Interviewer: How does an antibody grip a site made of loops, where greasy side chains sit among charges and exposed backbone? That is the problem posed by this DUF285 domain-containing protein from the Mycoplasma mycoides group.

The target sequence is: MSKVKSLYNTFAGAVSFNRNISNWVTSNVENMQGTFSRAKSFSQNLSKWDVKKVIITKDFNKEVQNTFGNENLPKFNISITYSK

The starting antibody Fv is: VH: QVQLQQSGPELVRPGVSVKISCKGSGYTFTDAVVHWVKQSHAKSLEWIGVFLIPFNFANYNQKFKGRATMTVDKSSSTAYMELARLTSEDSAIYYCARGLMDNYNPLLPDYWGQGTSVTVSS VL: DIVLTQSPASLAVSLGQRATISCRASESLDGYVPDNVNWFQQKPGQPPKLLISAASTRASGVPARFIGSGSGTDFSLNIHPVEEDDTAMYFCQQDLFRPLTFGGGTKLEIK

Designer: Every structure and every effect on binding described here is computed, not measured. Antibody residues carry HC or LC for heavy or light chain, numbered sequentially along each, and unprefixed residues belong to the target.

Interviewer: The first step is HC p.Leu107Phe, in CDR-H3, where leucine rests against Asn9. What happens?

Designer: It is inferior by the score, so the starting design remains the running best. Phenylalanine reaches Tyr8 as well, but HC Pro54 and HC Met101 lose Val4. The larger ring may displace its neighbours.

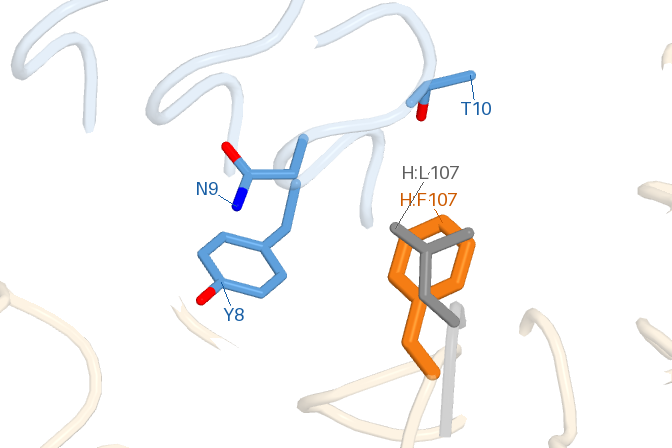
HC p.Leu107Phe is shown with the old side chain gray, the new one orange, and target Tyr8, Asn9 and Thr10 blue. These views use one predicted model apiece and draw its polar contacts as dashes; a bond that most other predictions lack is treated as absent in the text.

Interviewer: And HC p.Met101Leu? This CDR-H3 methionine touches Val4 and forms backbone hydrogen bonds with Lys5 and Ser6.

Designer: That is far inferior by the score and is dropped. No reliable placement of the antibody emerges, so contacts cannot explain why.

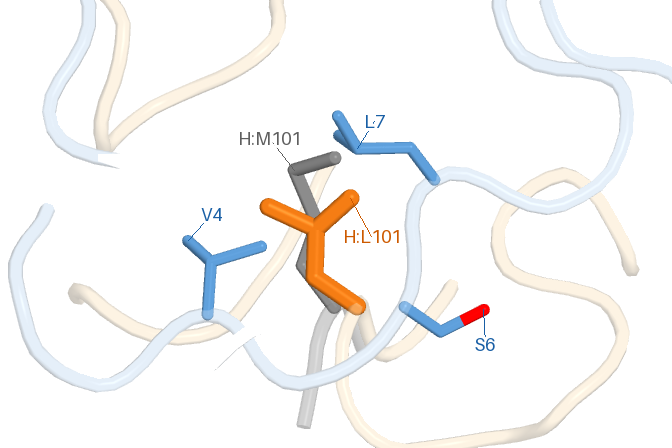
HC p.Met101Leu is shown with target Val4, Ser6 and Leu7.

Interviewer: In CDR-H2, HC p.Phe55Ser replaces a ring lying against Val4, Leu7 and Trp24.

Designer: By the score it is far inferior, and phenylalanine stays. The predicted complex is uncertain, but a small polar serine presumably cannot cover that hydrophobic patch.

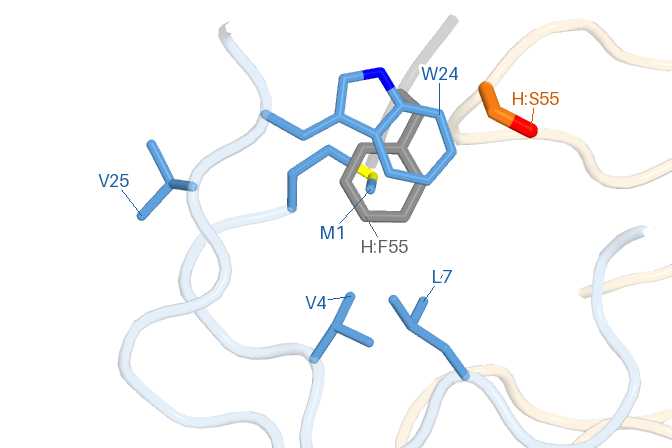
HC p.Phe55Ser appears beside target Val4, Leu7 and Trp24.

Interviewer: What about HC p.Phe57Leu, in the same loop? That ring meets Phe11, Phe17 and Arg19.

Designer: The score is about level, and the running best stands. Leucine keeps Phe17 and Arg19 while losing Phe11, suggesting that aromaticity is dispensable here.

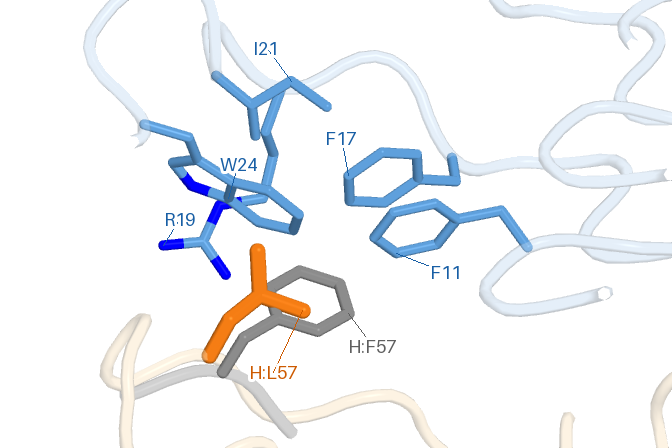
HC p.Phe57Leu is drawn with target Phe11, Phe17 and Arg19.

Interviewer: HC p.Phe55Ile returns to the ring on Val4, Leu7 and Trp24. How does it fare?

Designer: It is far inferior by the score and is discarded. Isoleucine touches Met1 and Trp24 but misses Val4 and Leu7. Hydrophobicity alone seems insufficient without the ring's breadth.

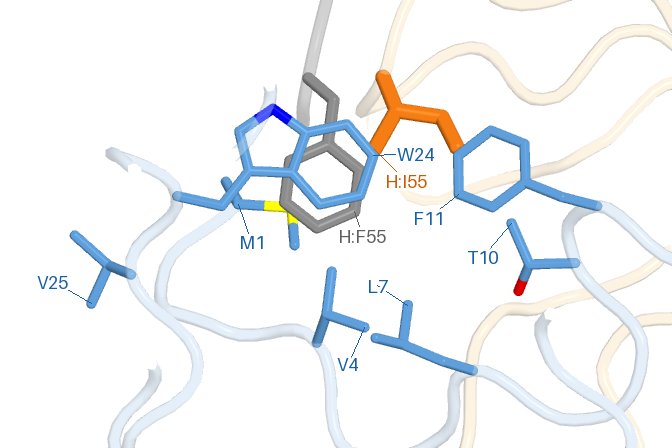
HC p.Phe55Ile is shown among target Met1, Val4, Leu7 and Trp24.

Interviewer: And HC p.Phe57Ile, at the ring contacting Phe11, Phe17 and Arg19?

Designer: Phenylalanine stays, because this is far inferior by the score. Isoleucine meets Phe11, Phe17 and Trp24, while HC Asp31 loses Lys3 and HC Met101 loses its bond to Ser6. Since leucine is tolerated, branching next to the backbone may be the trouble.

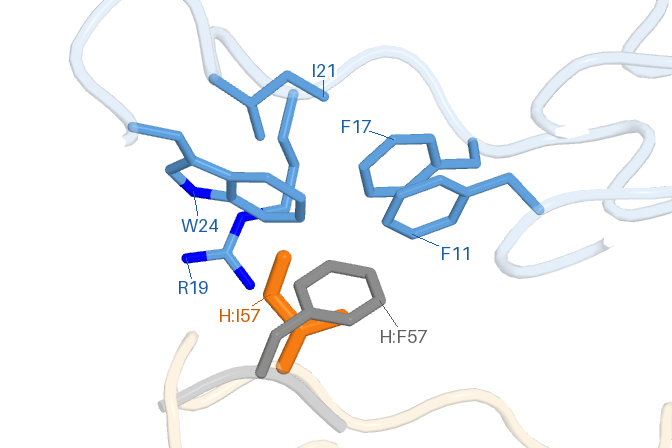
HC p.Phe57Ile appears with target Phe11, Phe17 and Trp24.

Interviewer: HC p.Pro106Thr changes a CDR-H3 proline that only grazes Ser6 and Tyr8.

Designer: This substitution is superior by the score and joins the running best. Threonine settles against Tyr8, and the HC Asp102 backbone bonds to Ser6 in place of HC Tyr104, although HC Met101 loses its bond to Lys5. Removing proline's constraint may let the loop fit more closely.

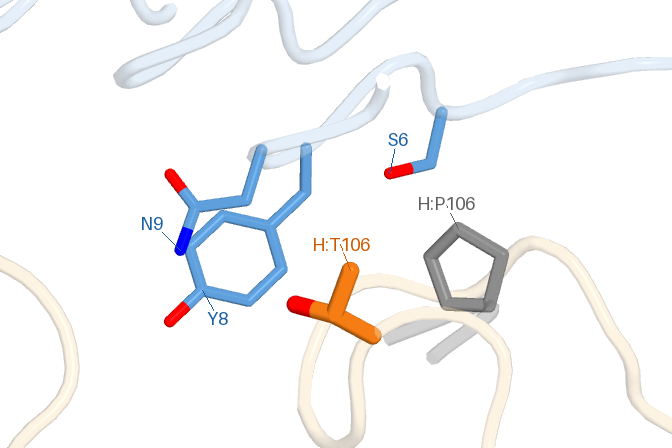
HC p.Pro106Thr is drawn beside target Ser6, Tyr8 and Asn9.

Interviewer: Next is HC p.Phe57Met. The ring now touches Phe11, Phe17, Arg19, Ile21 and Trp24.

Designer: The score hardly moves, so the running best is unchanged. Methionine keeps the same partners, probably because its flexible, unbranched chain adapts to the patch.

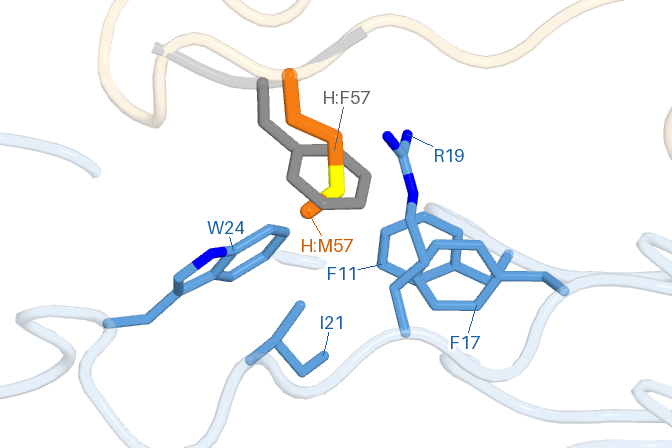
HC p.Phe57Met is shown with target Phe11, Phe17, Arg19, Ile21 and Trp24.

Interviewer: What does HC p.Asn59Lys do? This CDR-H2 asparagine sits against Phe11.

Designer: It comes out far inferior by the score and is not kept. Lysine leaves Phe11 and merely brushes Ala14. A long, charged side chain probably suits this nonpolar spot poorly.

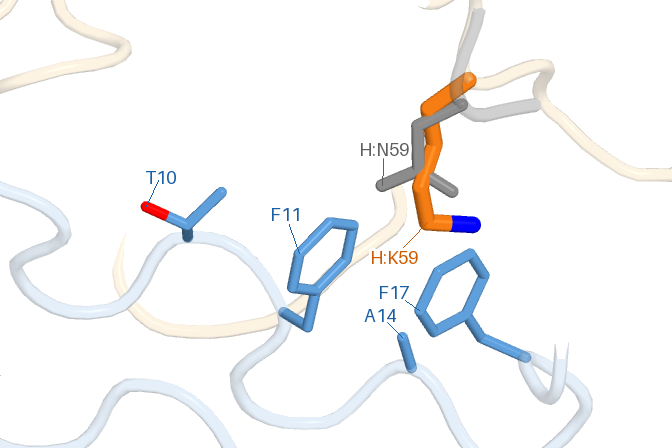
HC p.Asn59Lys appears near target Phe11 and Ala14.

Interviewer: LC p.Arg98Leu is in CDR-L3. Arginine hydrogen-bonds to the backbone of Asn9 and Thr10, touches Ala14, and pairs its own backbone with that of Ala12.

Designer: Leucine is superior by the score and is carried forward. It keeps the Ala12 backbone bond and lies against Phe11 and Ala12. Nonpolar contact may be worth more here than arginine's hydrogen bonds, which come with the cost of partly burying a charge.

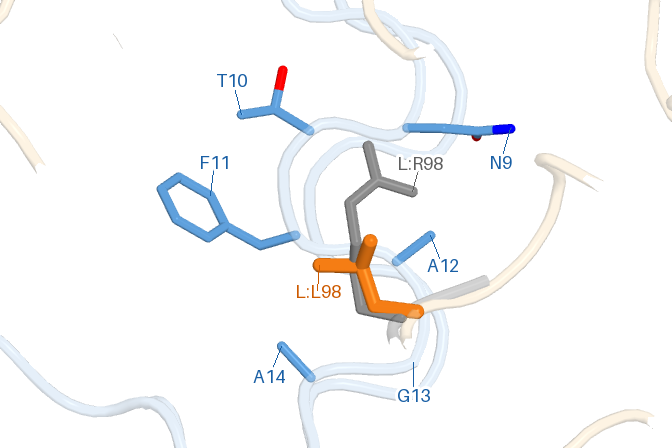
LC p.Arg98Leu is drawn with target Asn9, Thr10, Phe11 and Ala12.

Interviewer: How about HC p.Met101Phe? Methionine currently contacts Val4 and bonds to the Ser6 backbone.

Designer: The two are roughly tied by the score, and methionine stays. Phenylalanine covers Val4 and Leu7 without that backbone bond, while HC Asn103 gains hydrogen bonds to Ser6 and Asn31. Gains and losses plausibly cancel.

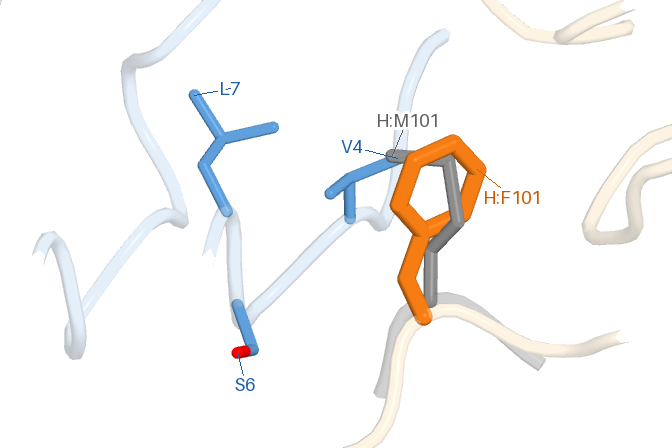
HC p.Met101Phe is shown beside target Val4, Ser6 and Leu7.

Interviewer: HC p.Phe55Arg puts arginine where the ring meets Val4, Leu7 and Trp24.

Designer: The result is inferior by the score and is set aside. The antibody docks differently, with arginine touching Asn77 and hydrogen-bonding to its backbone. The hydrophobic patch likely accommodates a charge poorly.

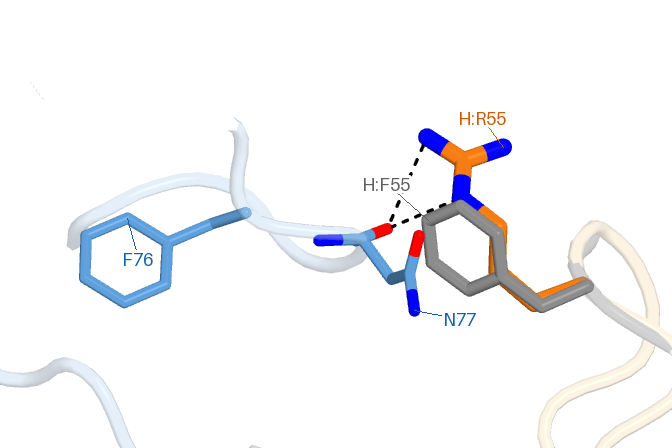
HC p.Phe55Arg appears with target Phe76 and Asn77, the old binder overlaid on the new pose.

Interviewer: And LC p.Leu96Phe? This CDR-L3 leucine hydrogen-bonds to Asn9 through its backbone.

Designer: By the score it is superior, giving a new running best. The Asn9 bond persists. LC Gly31 gains a backbone bond to Ser83, and LC Tyr32 trades Gln33, Ile56 and Lys58 for Asp59. The ring adds no contact of its own, so the benefit may be indirect, through a shift in CDR-L1.

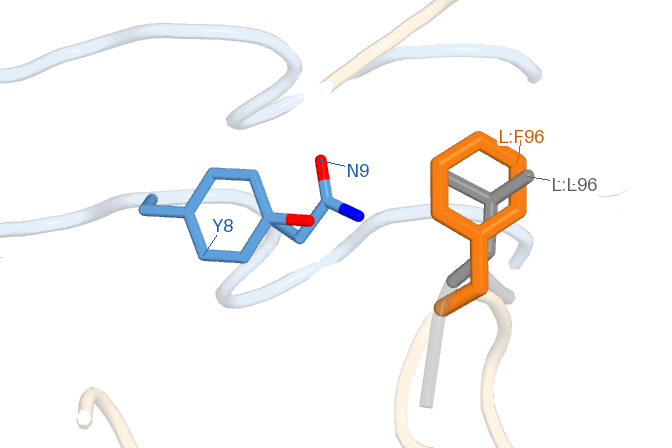
LC p.Leu96Phe is drawn near target Tyr8 and Asn9.

Interviewer: HC p.Met101Val replaces the methionine on Val4, now backbone-bonded to both Lys5 and Ser6.

Designer: Valine is far inferior by the score and goes no further. It still touches Val4, but both backbone bonds disappear, as does the hydrogen bond from HC Thr106 to Ser6. Taken with leucine and phenylalanine, this suggests that shorter, branched aliphatic side chains fit badly here.

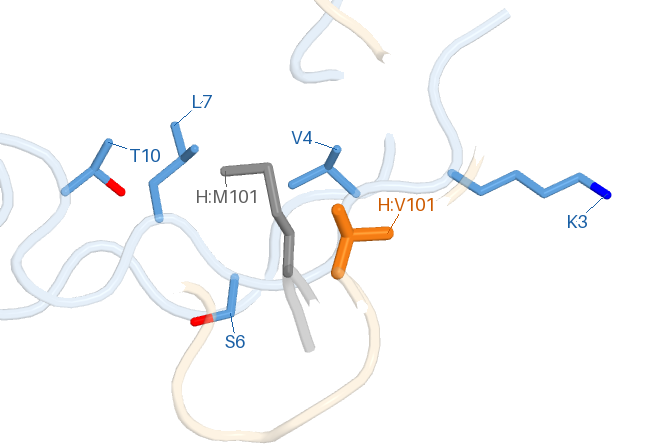
HC p.Met101Val is shown with target Val4, Ser6 and Leu7.

Interviewer: What of HC p.Asn103Ser, where the CDR-H3 asparagine only skims Ser6 and Asn31?

Designer: This step leaves the score essentially unchanged and is not adopted. Serine's backbone bonds to Ser6, while LC Gly31 loses Ser83, perhaps an even exchange.

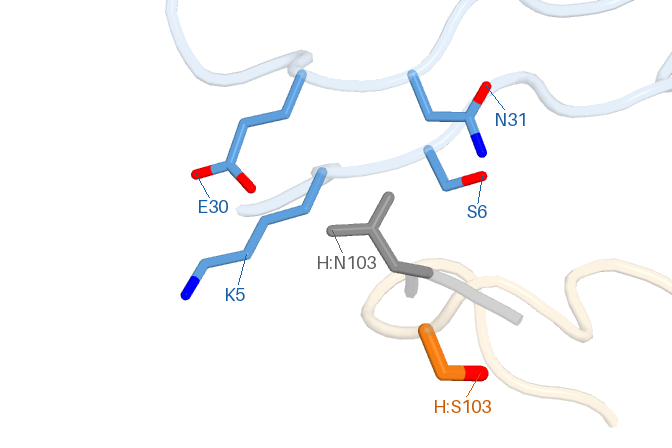
HC p.Asn103Ser appears beside target Ser6 and Asn31.

Interviewer: HC p.Leu107Ile alters a leucine that now has just a glancing contact with Thr10.

Designer: Isoleucine proves inferior by the score, so leucine remains. It finds no stable partner, and HC Met101 and HC Thr106 lose their bonds to Ser6, though HC Asp102 gains one. As with phenylalanine here, the cost may lie in reshaping the loop.

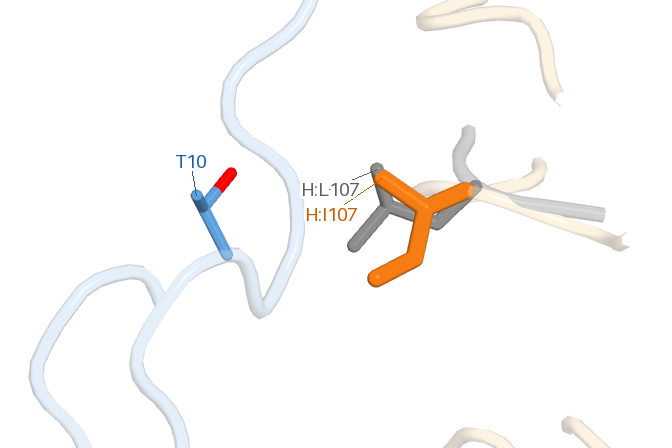
HC p.Leu107Ile is drawn with target Thr10.

Interviewer: In CDR-L1, LC p.Tyr32His changes a ring resting on Asp59 and Lys62. What follows?

Designer: It is comparable by the score, and tyrosine stays. Histidine touches and hydrogen-bonds to Lys58, while LC Gly31 loses Ser83. This polar region seems to accept either ring.

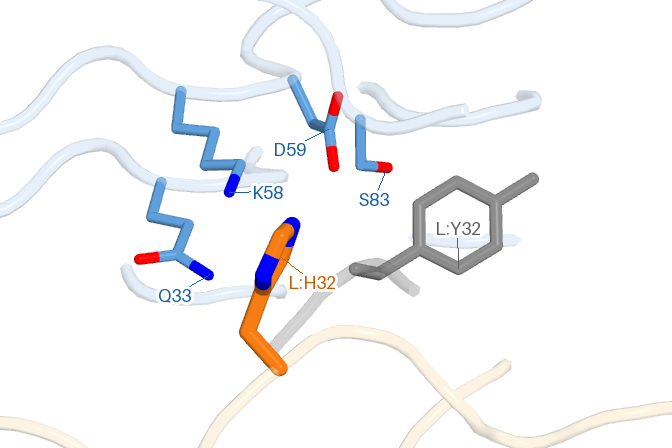
LC p.Tyr32His is shown with target Lys58, Asp59 and Ser83, the old binder overlaid on the new pose.

Interviewer: And LC p.Phe97Thr? That CDR-L3 ring lies across Ala12, Gly13 and Arg38.

Designer: The substitution is inferior by the score and is left out. Threonine hydrogen-bonds to the Gly13 backbone, and LC Phe96 and LC Leu98 pick up Arg38 and Ala12. Apparently that does not replace the ring's broad coverage.

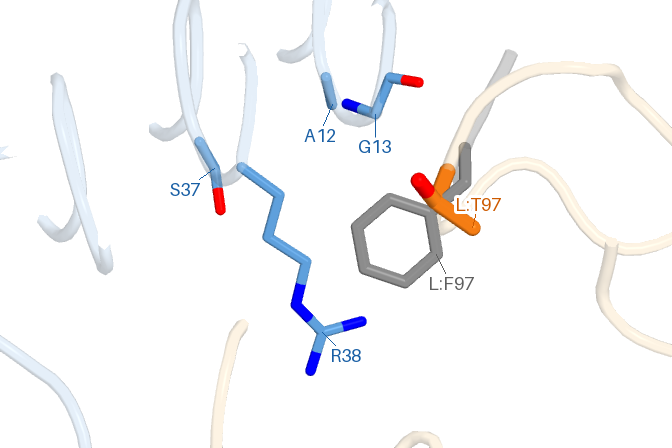
LC p.Phe97Thr appears with target Ala12, Gly13 and Arg38.

Interviewer: Which design is best overall?

Designer: The one combining HC p.Pro106Thr, LC p.Arg98Leu and LC p.Leu96Phe. It is far superior to the start by the score, and its interface is predicted with confidence.

Its sequence is: VH: QVQLQQSGPELVRPGVSVKISCKGSGYTFTDAVVHWVKQSHAKSLEWIGVFLIPFNFANYNQKFKGRATMTVDKSSSTAYMELARLTSEDSAIYYCARGLMDNYNTLLPDYWGQGTSVTVSS VL: DIVLTQSPASLAVSLGQRATISCRASESLDGYVPDNVNWFQQKPGQPPKLLISAASTRASGVPARFIGSGSGTDFSLNIHPVEEDDTAMYFCQQDFFLPLTFGGGTKLEIK

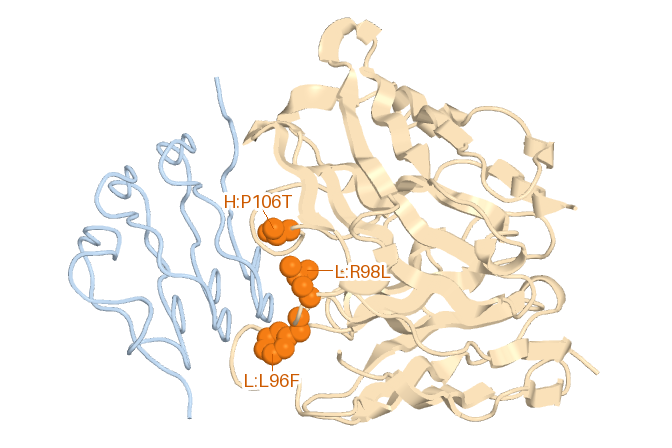
The whole final complex is shown with the target pale blue, the binder pale orange, and side chains that differ from the start as orange spheres.

Interviewer: So what does this target want from a binder?

Designer: The predictions favor well-shaped hydrophobic side chains, supported by backbone hydrogen bonds. In CDR-H2, that means HC Phe55 over Val4, Leu7 and Trp24, with phenylalanine, methionine or leucine at HC 57 against Phe17 and Arg19. In CDR-H3, they favor methionine or phenylalanine at HC 101 on Val4, leucine at HC 107, and HC Thr106, which touches Tyr8 and hydrogen-bonds to Ser6.

On the light chain, they favor LC Phe96 with its backbone bonded to Asn9, LC Phe97 across Ala12, Gly13 and Arg38, and LC Leu98 against Phe11. LC Glu27 forms a modelled salt bridge with Arg38, though no step tests it. HC 103 and LC 32 each tolerate the one alternative tried.

The predictions disfavor positive charge at HC 55, HC 59 and LC 98, smaller replacements for the rings at HC 55 and LC 97, isoleucine at HC 57, and leucine or valine at HC 101. On this surface, shape appears to matter as much as hydrophobicity.